Engineer: The target is a Cupin 2 conserved barrel domain-containing protein from Pseudomonadaceae: MDPVEGSSVHGDAFDLQLRPFALGESVMGGVGDLGEEVGAVVEGSFDVFAADECYSLSAGEAIIIPPHEPRRWVCTSAAGLLYRVIVRMGTVQEGVS

The starting antibody Fv, numbered sequentially along each chain, is: VH: QVQLVQSGAEVKKPGASVKVSCKASGYTNKYTKIHWVRQAPGQGLEWMGYIKPKDGRTKYNEKFKGKATMTSDTSASTAYMELSSLRSDDTAVYYCARTDGAPREFGYWGQGTTVTVSS VL: DIVMTQSPSTLSASVGDRVTITCKASQSIKLHVAWYQQKPGKAPKLLISDAFNLESGVPSRFSGSGSGTEFTLTISSLQPDDFATYFCQQIFRLPLTFGQGTKLEIK

In silico complex, binder last:
Amino acid sequence: MDPVEGSSVHGDAFDLQLRPFALGESVMGGVGDLGEEVGAVVEGSFDVFAADECYSLSAGEAIIIPPHEPRRWVCTSAAGLLYRVIVRMGTVQEGVS
Amino acid sequence: QVQLVQSGAEVKKPGASVKVSCKASGYTNKYTKIHWVRQAPGQGLEWMGYIKPKDGRTKYNEKFKGKATMTSDTSASTAYMELSSLRSDDTAVYYCARTDGAPREFGYWGQGTTVTVSS
Amino acid sequence: DIVMTQSPSTLSASVGDRVTITCKASQSIKLHVAWYQQKPGKAPKLLISDAFNLESGVPSRFSGSGSGTEFTLTISSLQPDDFATYFCQQIFRLPLTFGQGTKLEIK
Repeated sequence: MDPVEGSSVHGDAFDLQLRPFALGESVMGGVGDLGEEVGAVVEGSFDVFAADECYSLSAGEAIIIPPHEPRRWVCTSAAGLLYRVIVRMGTVQEGVS
Repeated sequence: QVQLVQSGAEVKKPGASVKVSCKASGYTNKYTKIHWVRQAPGQGLEWMGYIKPKDGRTKYNEKFKGKATMTSDTSASTAYMELSSLRSDDTAVYYCARTDGAPREFGYWGQGTTVTVSS
Repeated sequence: DIVMTQSPSTLSASVGDRVTITCKASQSIKLHVAWYQQKPGKAPKLLISDAFNLESGVPSRFSGSGSGTEFTLTISSLQPDDFATYFCQQIFRLPLTFGQGTKLEIK
């Protein structure tokens, strides 16, 4: 089952998102569970901050983010389209500050 | 509310060392970083590096390697920065700042610790 | 290291004025800039992240713009509480670096 632009699809093992972004728009992590994630840039460019690094991705590029790793995606082009596949996990919560 | 409380002002002679503390309120986790930022009198801000207090990992601004040593005490939620071989140009206010996870901008700052190096 | 250069160094203005502070990066930092306000004897206070994103609790008269190598902080109608020193910071690459500051003074 393929997501349409601007939508999410909830599967048995994965959550899929195909989401448009405006310049500077960002998302941090997934829902409360920080499952393993494959993020693929369909259009535009994005920076993703994870594992104490900043990774720059353009259209056709993808990255795997390990489970539990905090992440922040930022659209760095005028418009962007990001495809995210996020592994479904039970709720795993890190300590709260 | 996250709060960072730093140790008090220090006056030192050239050649001495000083250890500044930064205690974070509340719980820290493996993604927490305590950053150190220097501000010399009348000057701007300089990032010195960070420590992750849960595991002791550090990242230093190369400019301060050999001058600054960052350590932590996870049981007390406290980060430390030691400045060695003090010189008069080490006179500054030293701030700690906290980030959790992916952010690199500093939303939480300590009150600052003034270190004065004079003969 | 990425050098951040602010202008002007000092800005005199009156309550109600619109002011603009500029920050230039020595290489592209895309949109990864933060802005801070600092009052004498106090730690900096975060105003804006990623060029445009106003921090919670910051008045809406503050705004940011820019991308690439040039960025601005704008205060649309100055209030007495806004007289302070302002810093930009690039958050793209380590080492993190700050502009030298802009002192906003009452005219």

All structures and binding effects here come from calculation rather than measurement.

The first step changes VH K to Q at position 30, and VL D to Q at position 50 and N to H at position 53. What happens?

Analyst: Predicted binding is about the same, so the starting design remains the current lead. VL Q50 trades a salt bridge with target R72 for contact with V74, while VL H53 settles against target G24. Losses and gains may cancel. VH position 30 has no lasting contact either way.

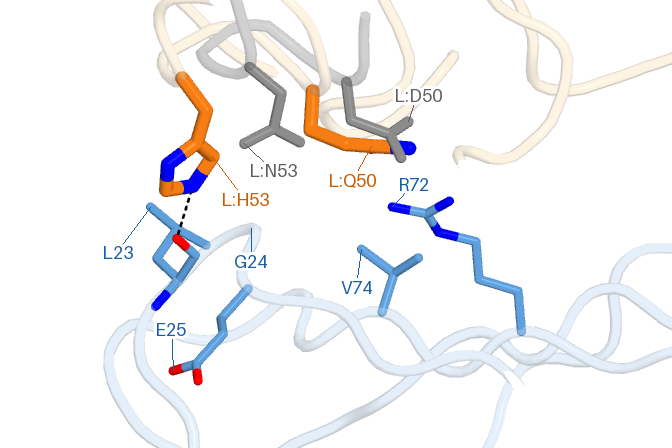
VL D to Q at position 50 and N to H at position 53 near target G24, R72 and V74, with old side chains gray, new ones orange and target residues blue. Dashes in these pictures mark polar contacts in a single prediction; some don't hold up in repeat predictions, and the text doesn't count them.

Engineer: What about VH Y to I at position 31 and R to K at position 98, with VL L to R at position 31?

Analyst: The calculation strongly disfavors them, and no reliable complex emerges. In the current lead, VH Y31 hydrogen-bonds to the backbone of target H68, and VL L31 rests against target L23 and T76. Disturbing either patch could be responsible.

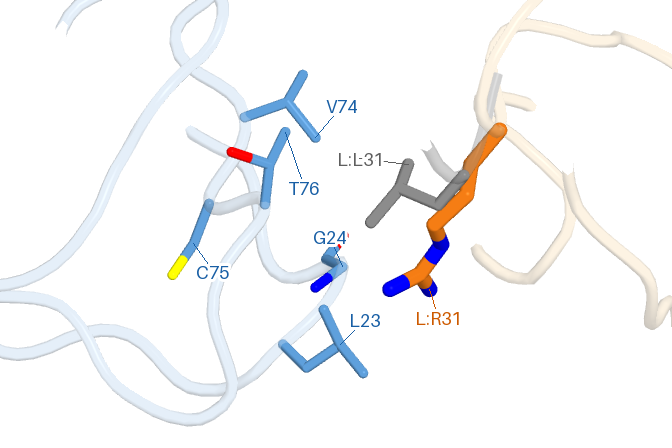
VL L to R at position 31, with target L23 and T76.

Engineer: And in VL, H to Y at position 32, F to I at position 92 and L to F at position 94?

Analyst: This step is predicted to improve binding and becomes the current lead. VL Y32 keeps histidine's hydrogen bond to target D47 and its packing against F49 and V74. VL I92 still meets target C54, and VL F94 reaches target D52, which leucine does not. Larger rings at positions 32 and 94 may fill the interface better, but no mutation can be credited alone.

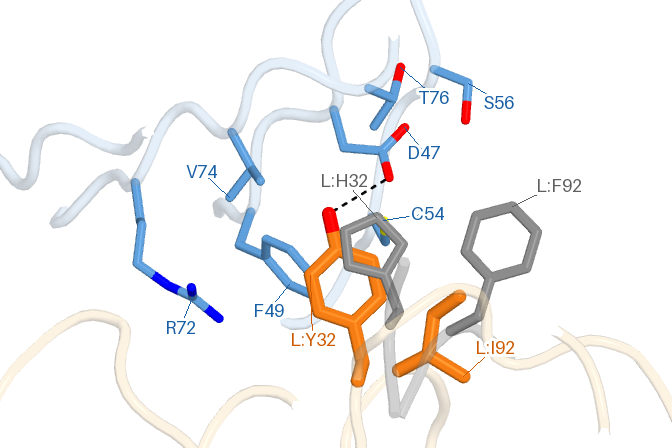
VL H to Y at position 32 and F to I at position 92, with target D47, F49 and C54.

Engineer: Next, in VH, Y to Q at position 31, Y to R at position 50 and D to R at position 100?

Analyst: Predicted binding is much weaker. VH R50 turns a hydrogen bond with target D52 into a salt bridge, but VH Q31 keeps only target H68, losing V31 and P70, and the antibody shifts. VH position 100 makes no stable contact. The lost aromatic surface may outweigh the new charge pair.

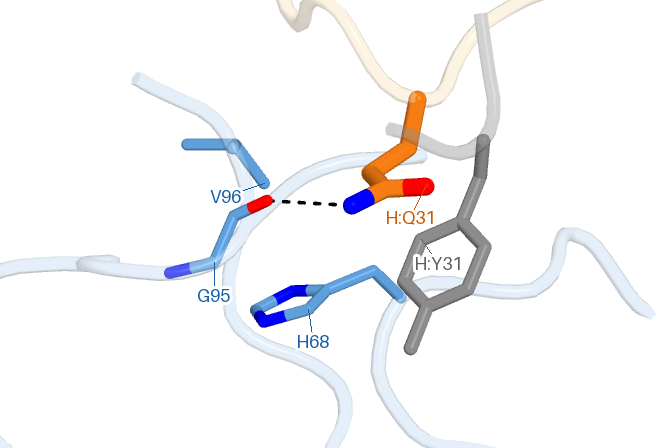
VH Y to Q at position 31 near target H68, with the old binder overlaid on the new pose.

Engineer: What does VL Y to R at position 32 do alone?

Analyst: It is predicted to destabilize the complex severely, leaving no trustworthy pose. Arginine might seem a natural partner for target D47, but the tyrosine also lies against target F49 and V74. A flexible, charged chain probably cannot replace a ring on that hydrophobic surface.

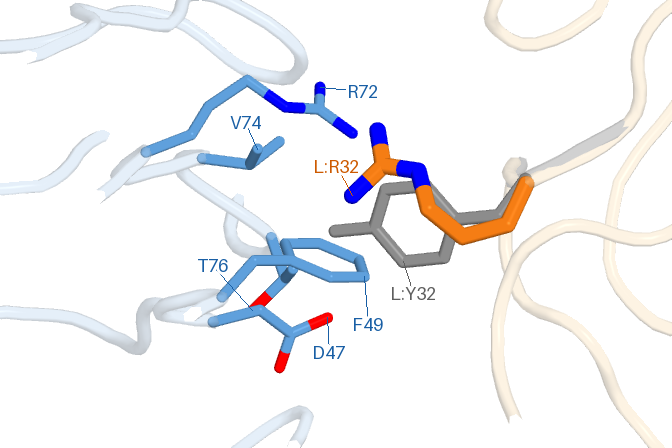
VL Y to R at position 32, overlaid on the earlier pose, with target D47, F49 and V74.

Engineer: Suppose VH takes K to H at position 30 and P to W at position 103, and VL takes I to D at position 91?

Analyst: That is predicted to be harmless but no better, so it is not kept. VH W103 retains target M28 and adds R72, while VH R104 loses its hydrogen bond to the backbone of target E53. The other two positions have little contact before or after.

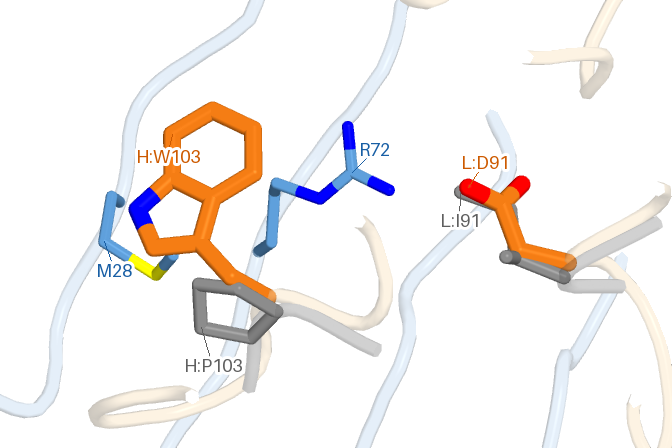
VH P to W at position 103 and VL I to D at position 91, with target M28 and R72.

Engineer: How about VH N to S at position 29 and K to R at position 54, with VL N to K at position 53?

Analyst: The calculation favors this set, making it the current lead. VL K53 gains a hydrogen bond to the backbone of target G24, despite sitting near the positive R72. VH position 29 still only grazes target V31, and VH position 54 stays unengaged. The new bond is a plausible cause, though it is not isolated.

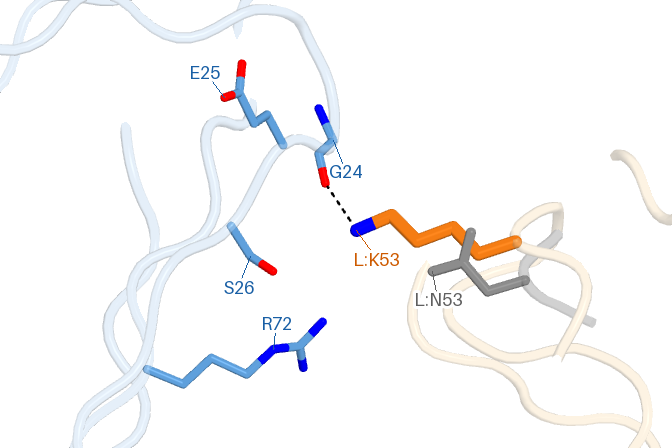
VL N to K at position 53, with target G24, S26 and R72.

Engineer: Then VH Y to F at position 31 and R to F at position 104, with VL Y to L at position 32?

Analyst: These are predicted to impair binding greatly. VL L32 cannot hydrogen-bond to target D47, VH F104 loses the bond to target E53's backbone, and VH F31 slides toward target P66 and P67 as the pose changes. The missing polar groups may help hold the antibody in register.

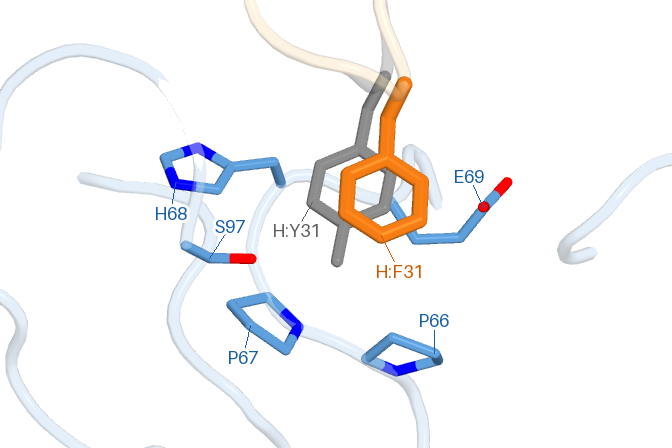
VH Y to F at position 31 near target P66, P67 and H68, with the old binder overlaid on the new pose.

Engineer: What follows from VH D to V at position 100, with VL K to R at position 53 and F to N at position 94?

Analyst: Much weaker predicted binding. VL R53 loses the bond to target G24 yet stays near R72, plausibly leaving repulsion uncompensated. VL N94 largely lets go of target D52, VH V100 only brushes target M28, and the antibody moves.

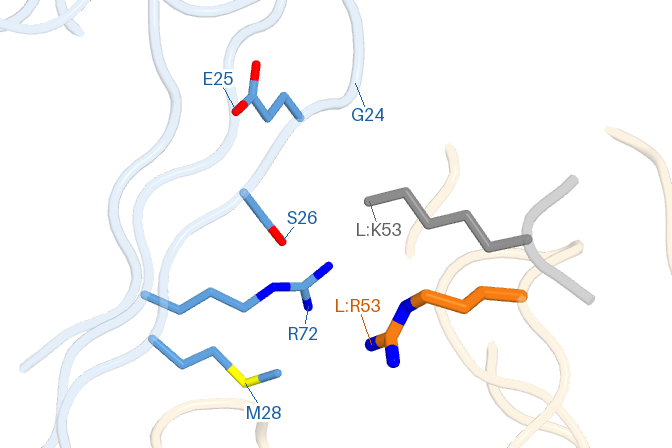
VL K to R at position 53, with target G24 and R72.

Engineer: And VH R to G at position 104, with VL R to F at position 93 and F to R at position 94?

Analyst: The combination is predicted to be very harmful. VH G104 gives up contact with target F49, D52 and E53, and VL position 93 loses its faint contact with target C54. The altered pose brings salt bridges, including VL R94 with target D52, but they apparently cannot repay the losses.

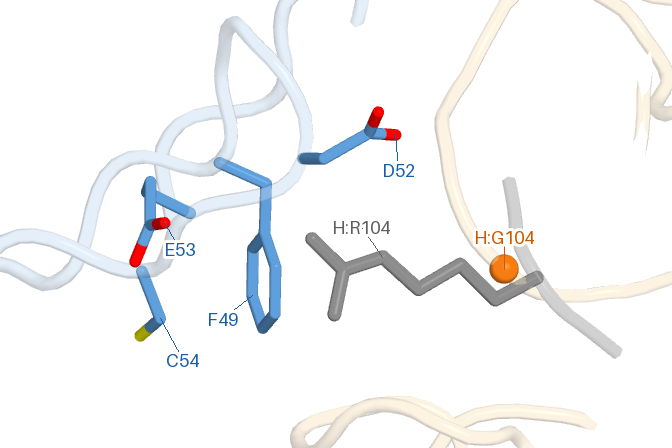
VH R to G at position 104, with target F49, D52 and E53.

Engineer: What about just VH A to G at position 102?

Analyst: It is heavily disfavored by the calculation. Alanine nestles against target P70, R71 and R72, whereas glycine merely skims M28 and R72 in a displaced pose. Removing the methyl group probably costs packing and may loosen the loop.

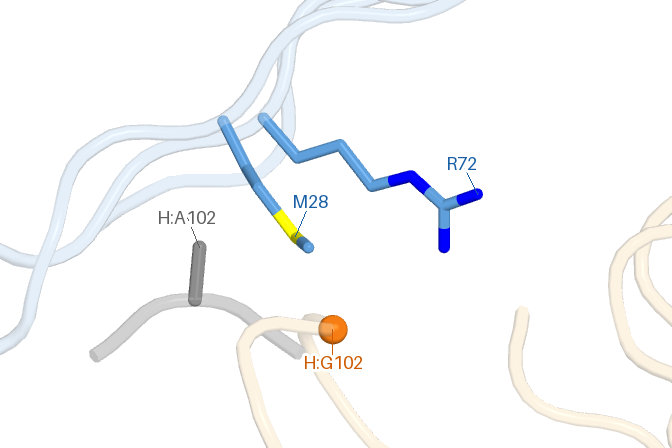
VH A to G at position 102 near target M28 and R72, with the old binder overlaid on the new pose.

Engineer: And VH K to Y at position 59 and A to Y at position 102, with VL I to M at position 92?

Analyst: Predicted binding is far weaker. VH Y102 makes broad contact, hydrogen-bonding to target E69 and the A51 backbone, and VL M92 keeps target C54. However, VH R104 loses its hold on target D52 and E53, and VH Y59 scarcely reaches D52. The bulky ring at position 102 may gain contacts at its neighbors' expense.

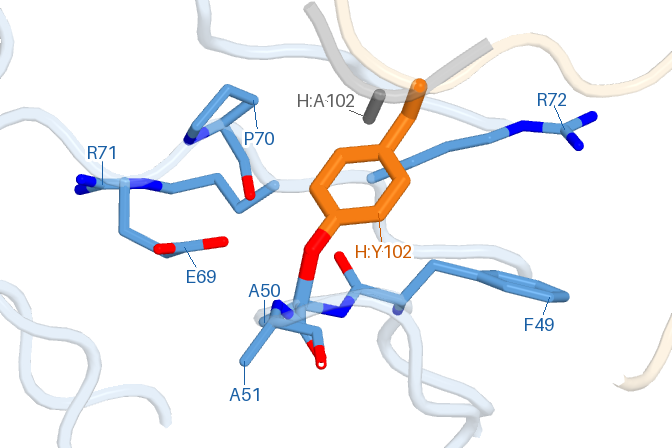
VH A to Y at position 102, with target A51, E69 and P70.

Engineer: How do VH R to F at position 104, and VL Y to E at position 32 and F to W at position 94, fare?

Analyst: They are predicted to destabilize the complex substantially. VL E32 puts a negative charge beside target D47, a likely repulsion. VH F104 still packs but loses the bond to target E53's backbone. VL W94 bonds to target D52's backbone without rescuing the set.

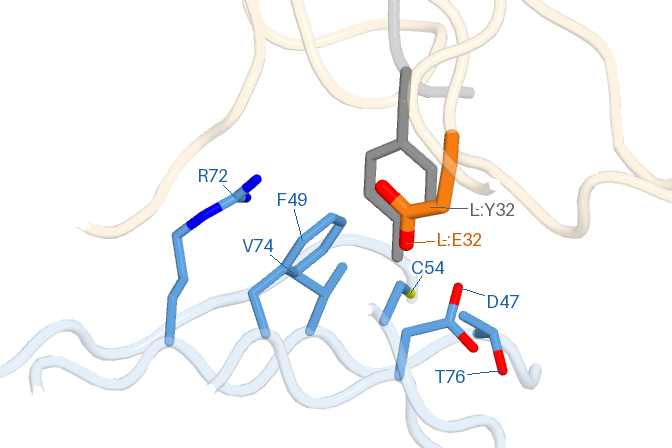
VL Y to E at position 32, with target D47 and F49.

Engineer: What about VL Y to F at position 32 by itself?

Analyst: It is predicted to impair binding, though less than arginine there. The ring still lies against target D47, F49 and V74, and reaches T76, but the hydrogen bond to D47 disappears. That suggests the hydroxyl contributes in its own right.

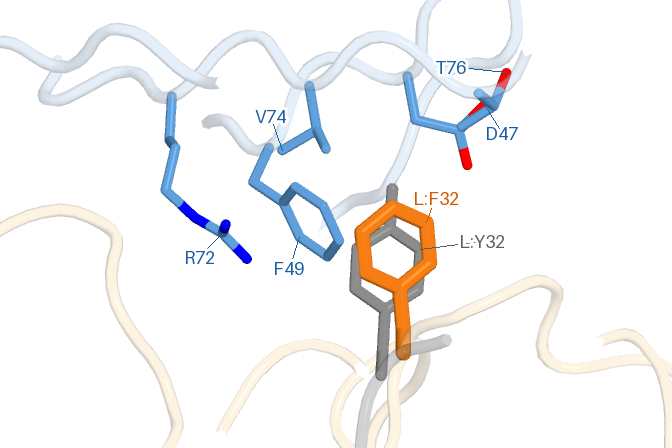
VL Y to F at position 32, with target D47, F49, V74 and T76.

Engineer: Next, VH S to T at position 29, with VL I to L at position 91 and R to G at position 93?

Analyst: The calculation disfavors this step strongly. All three positions are only marginally in contact, yet the antibody shifts and VH Y31 leaves target L34 and P70. The mutated residues' own contacts do not explain it.

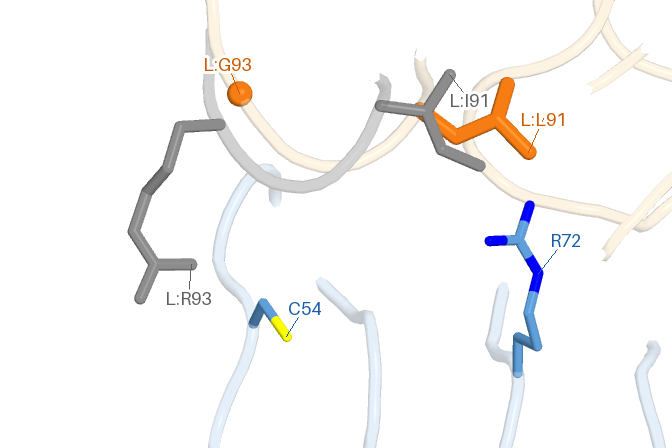
VL I to L at position 91 and R to G at position 93, with target C54 and R72.

Engineer: And VH G to A at position 101, with VL Y to F at position 32 and R to E at position 93?

Analyst: Together they are predicted to be very harmful, with no dependable structure to inspect. VL F32 alone costs less, so the other mutations probably add damage, although VH G101 and VL R93 only graze target P70 and C54, respectively.

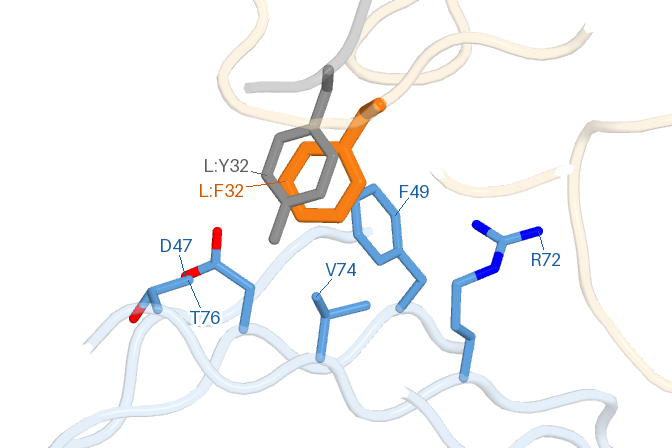
VL Y to F at position 32, with target D47, F49 and V74.

Engineer: What does VH P to L at position 103 do?

Analyst: It is predicted to stabilize the complex and joins the current lead. Both residues lean on target M28, but leucine may fit the flexible, nonpolar methionine better or relax the loop's backbone. VH Y31 also gains a hydrogen bond to target H68.

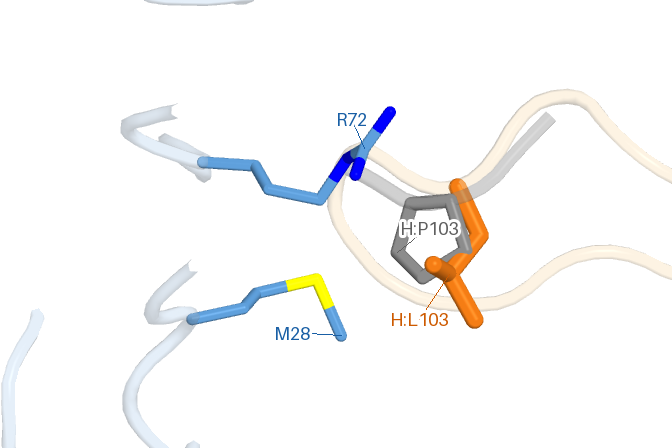
VH P to L at position 103, with target M28 and R72.

Engineer: And VH D to A at position 100 and R to N at position 104, with VL R to Q at position 93?

Analyst: Predicted binding is much weaker, and the antibody cannot be placed reliably. VH D100 and VL R93 have little or no contact, so suspicion falls on VH R104. Asparagine is probably too short to cover target F49 while bonding to the D52 and E53 backbone.

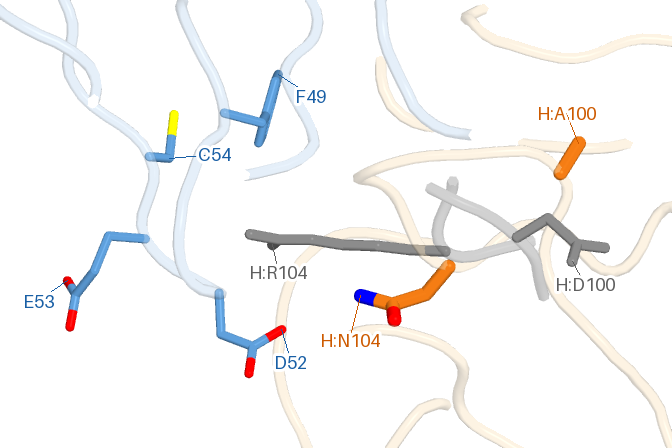
VH R to N at position 104 and D to A at position 100, with target F49, D52 and E53.

Engineer: Which design comes out best overall?

Analyst: The current lead, carrying VH S29, R54 and L103 with VL Y32, K53, I92 and F94. Its modelled interface is confident, and its predicted binding is far stronger than at the start: VH: QVQLVQSGAEVKKPGASVKVSCKASGYTSKYTKIHWVRQAPGQGLEWMGYIKPRDGRTKYNEKFKGKATMTSDTSASTAYMELSSLRSDDTAVYYCARTDGALREFGYWGQGTTVTVSS VL: DIVMTQSPSTLSASVGDRVTITCKASQSIKLYVAWYQQKPGKAPKLLISDAFKLESGVPSRFSGSGSGTEFTLTISSLQPDDFATYFCQQIIRFPLTFGQGTKLEIK

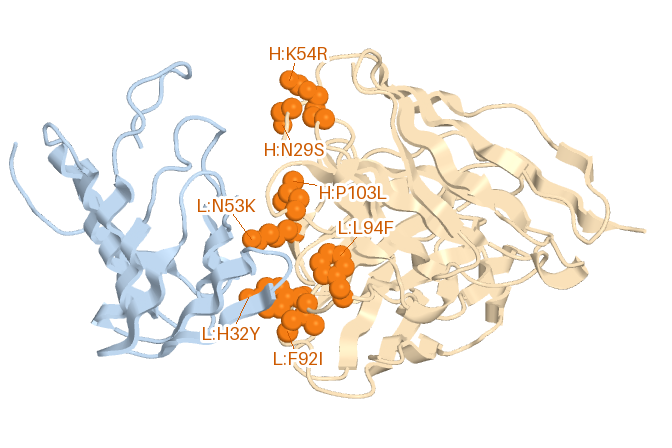
The final complex, with the target pale blue, the binder pale orange and side chains that differ from the start as orange spheres.

Engineer: So what does this target want from a binder?

Analyst: The predictions favor tyrosine at VL position 32, with a ring for target F49 and V74 and a hydroxyl for D47. In VH, they favor a small alanine at 102, leucine at 103 against target M28 and, judging from combined mutations, arginine at 104 and tyrosine at 31.

In the favored design, VH K33, Y50 and K59 and VL F94 surround target D52 with positive charges and rings. VL K30 and D50 pair with target D47 and R72, respectively, and VL K53 hydrogen-bonds to target G24 and S26.

The predictions argue against a charge or a missing hydroxyl at VL position 32, glycine at VH position 102, and sacrificing established packing and hydrogen bonds for extra bulk or a new salt bridge.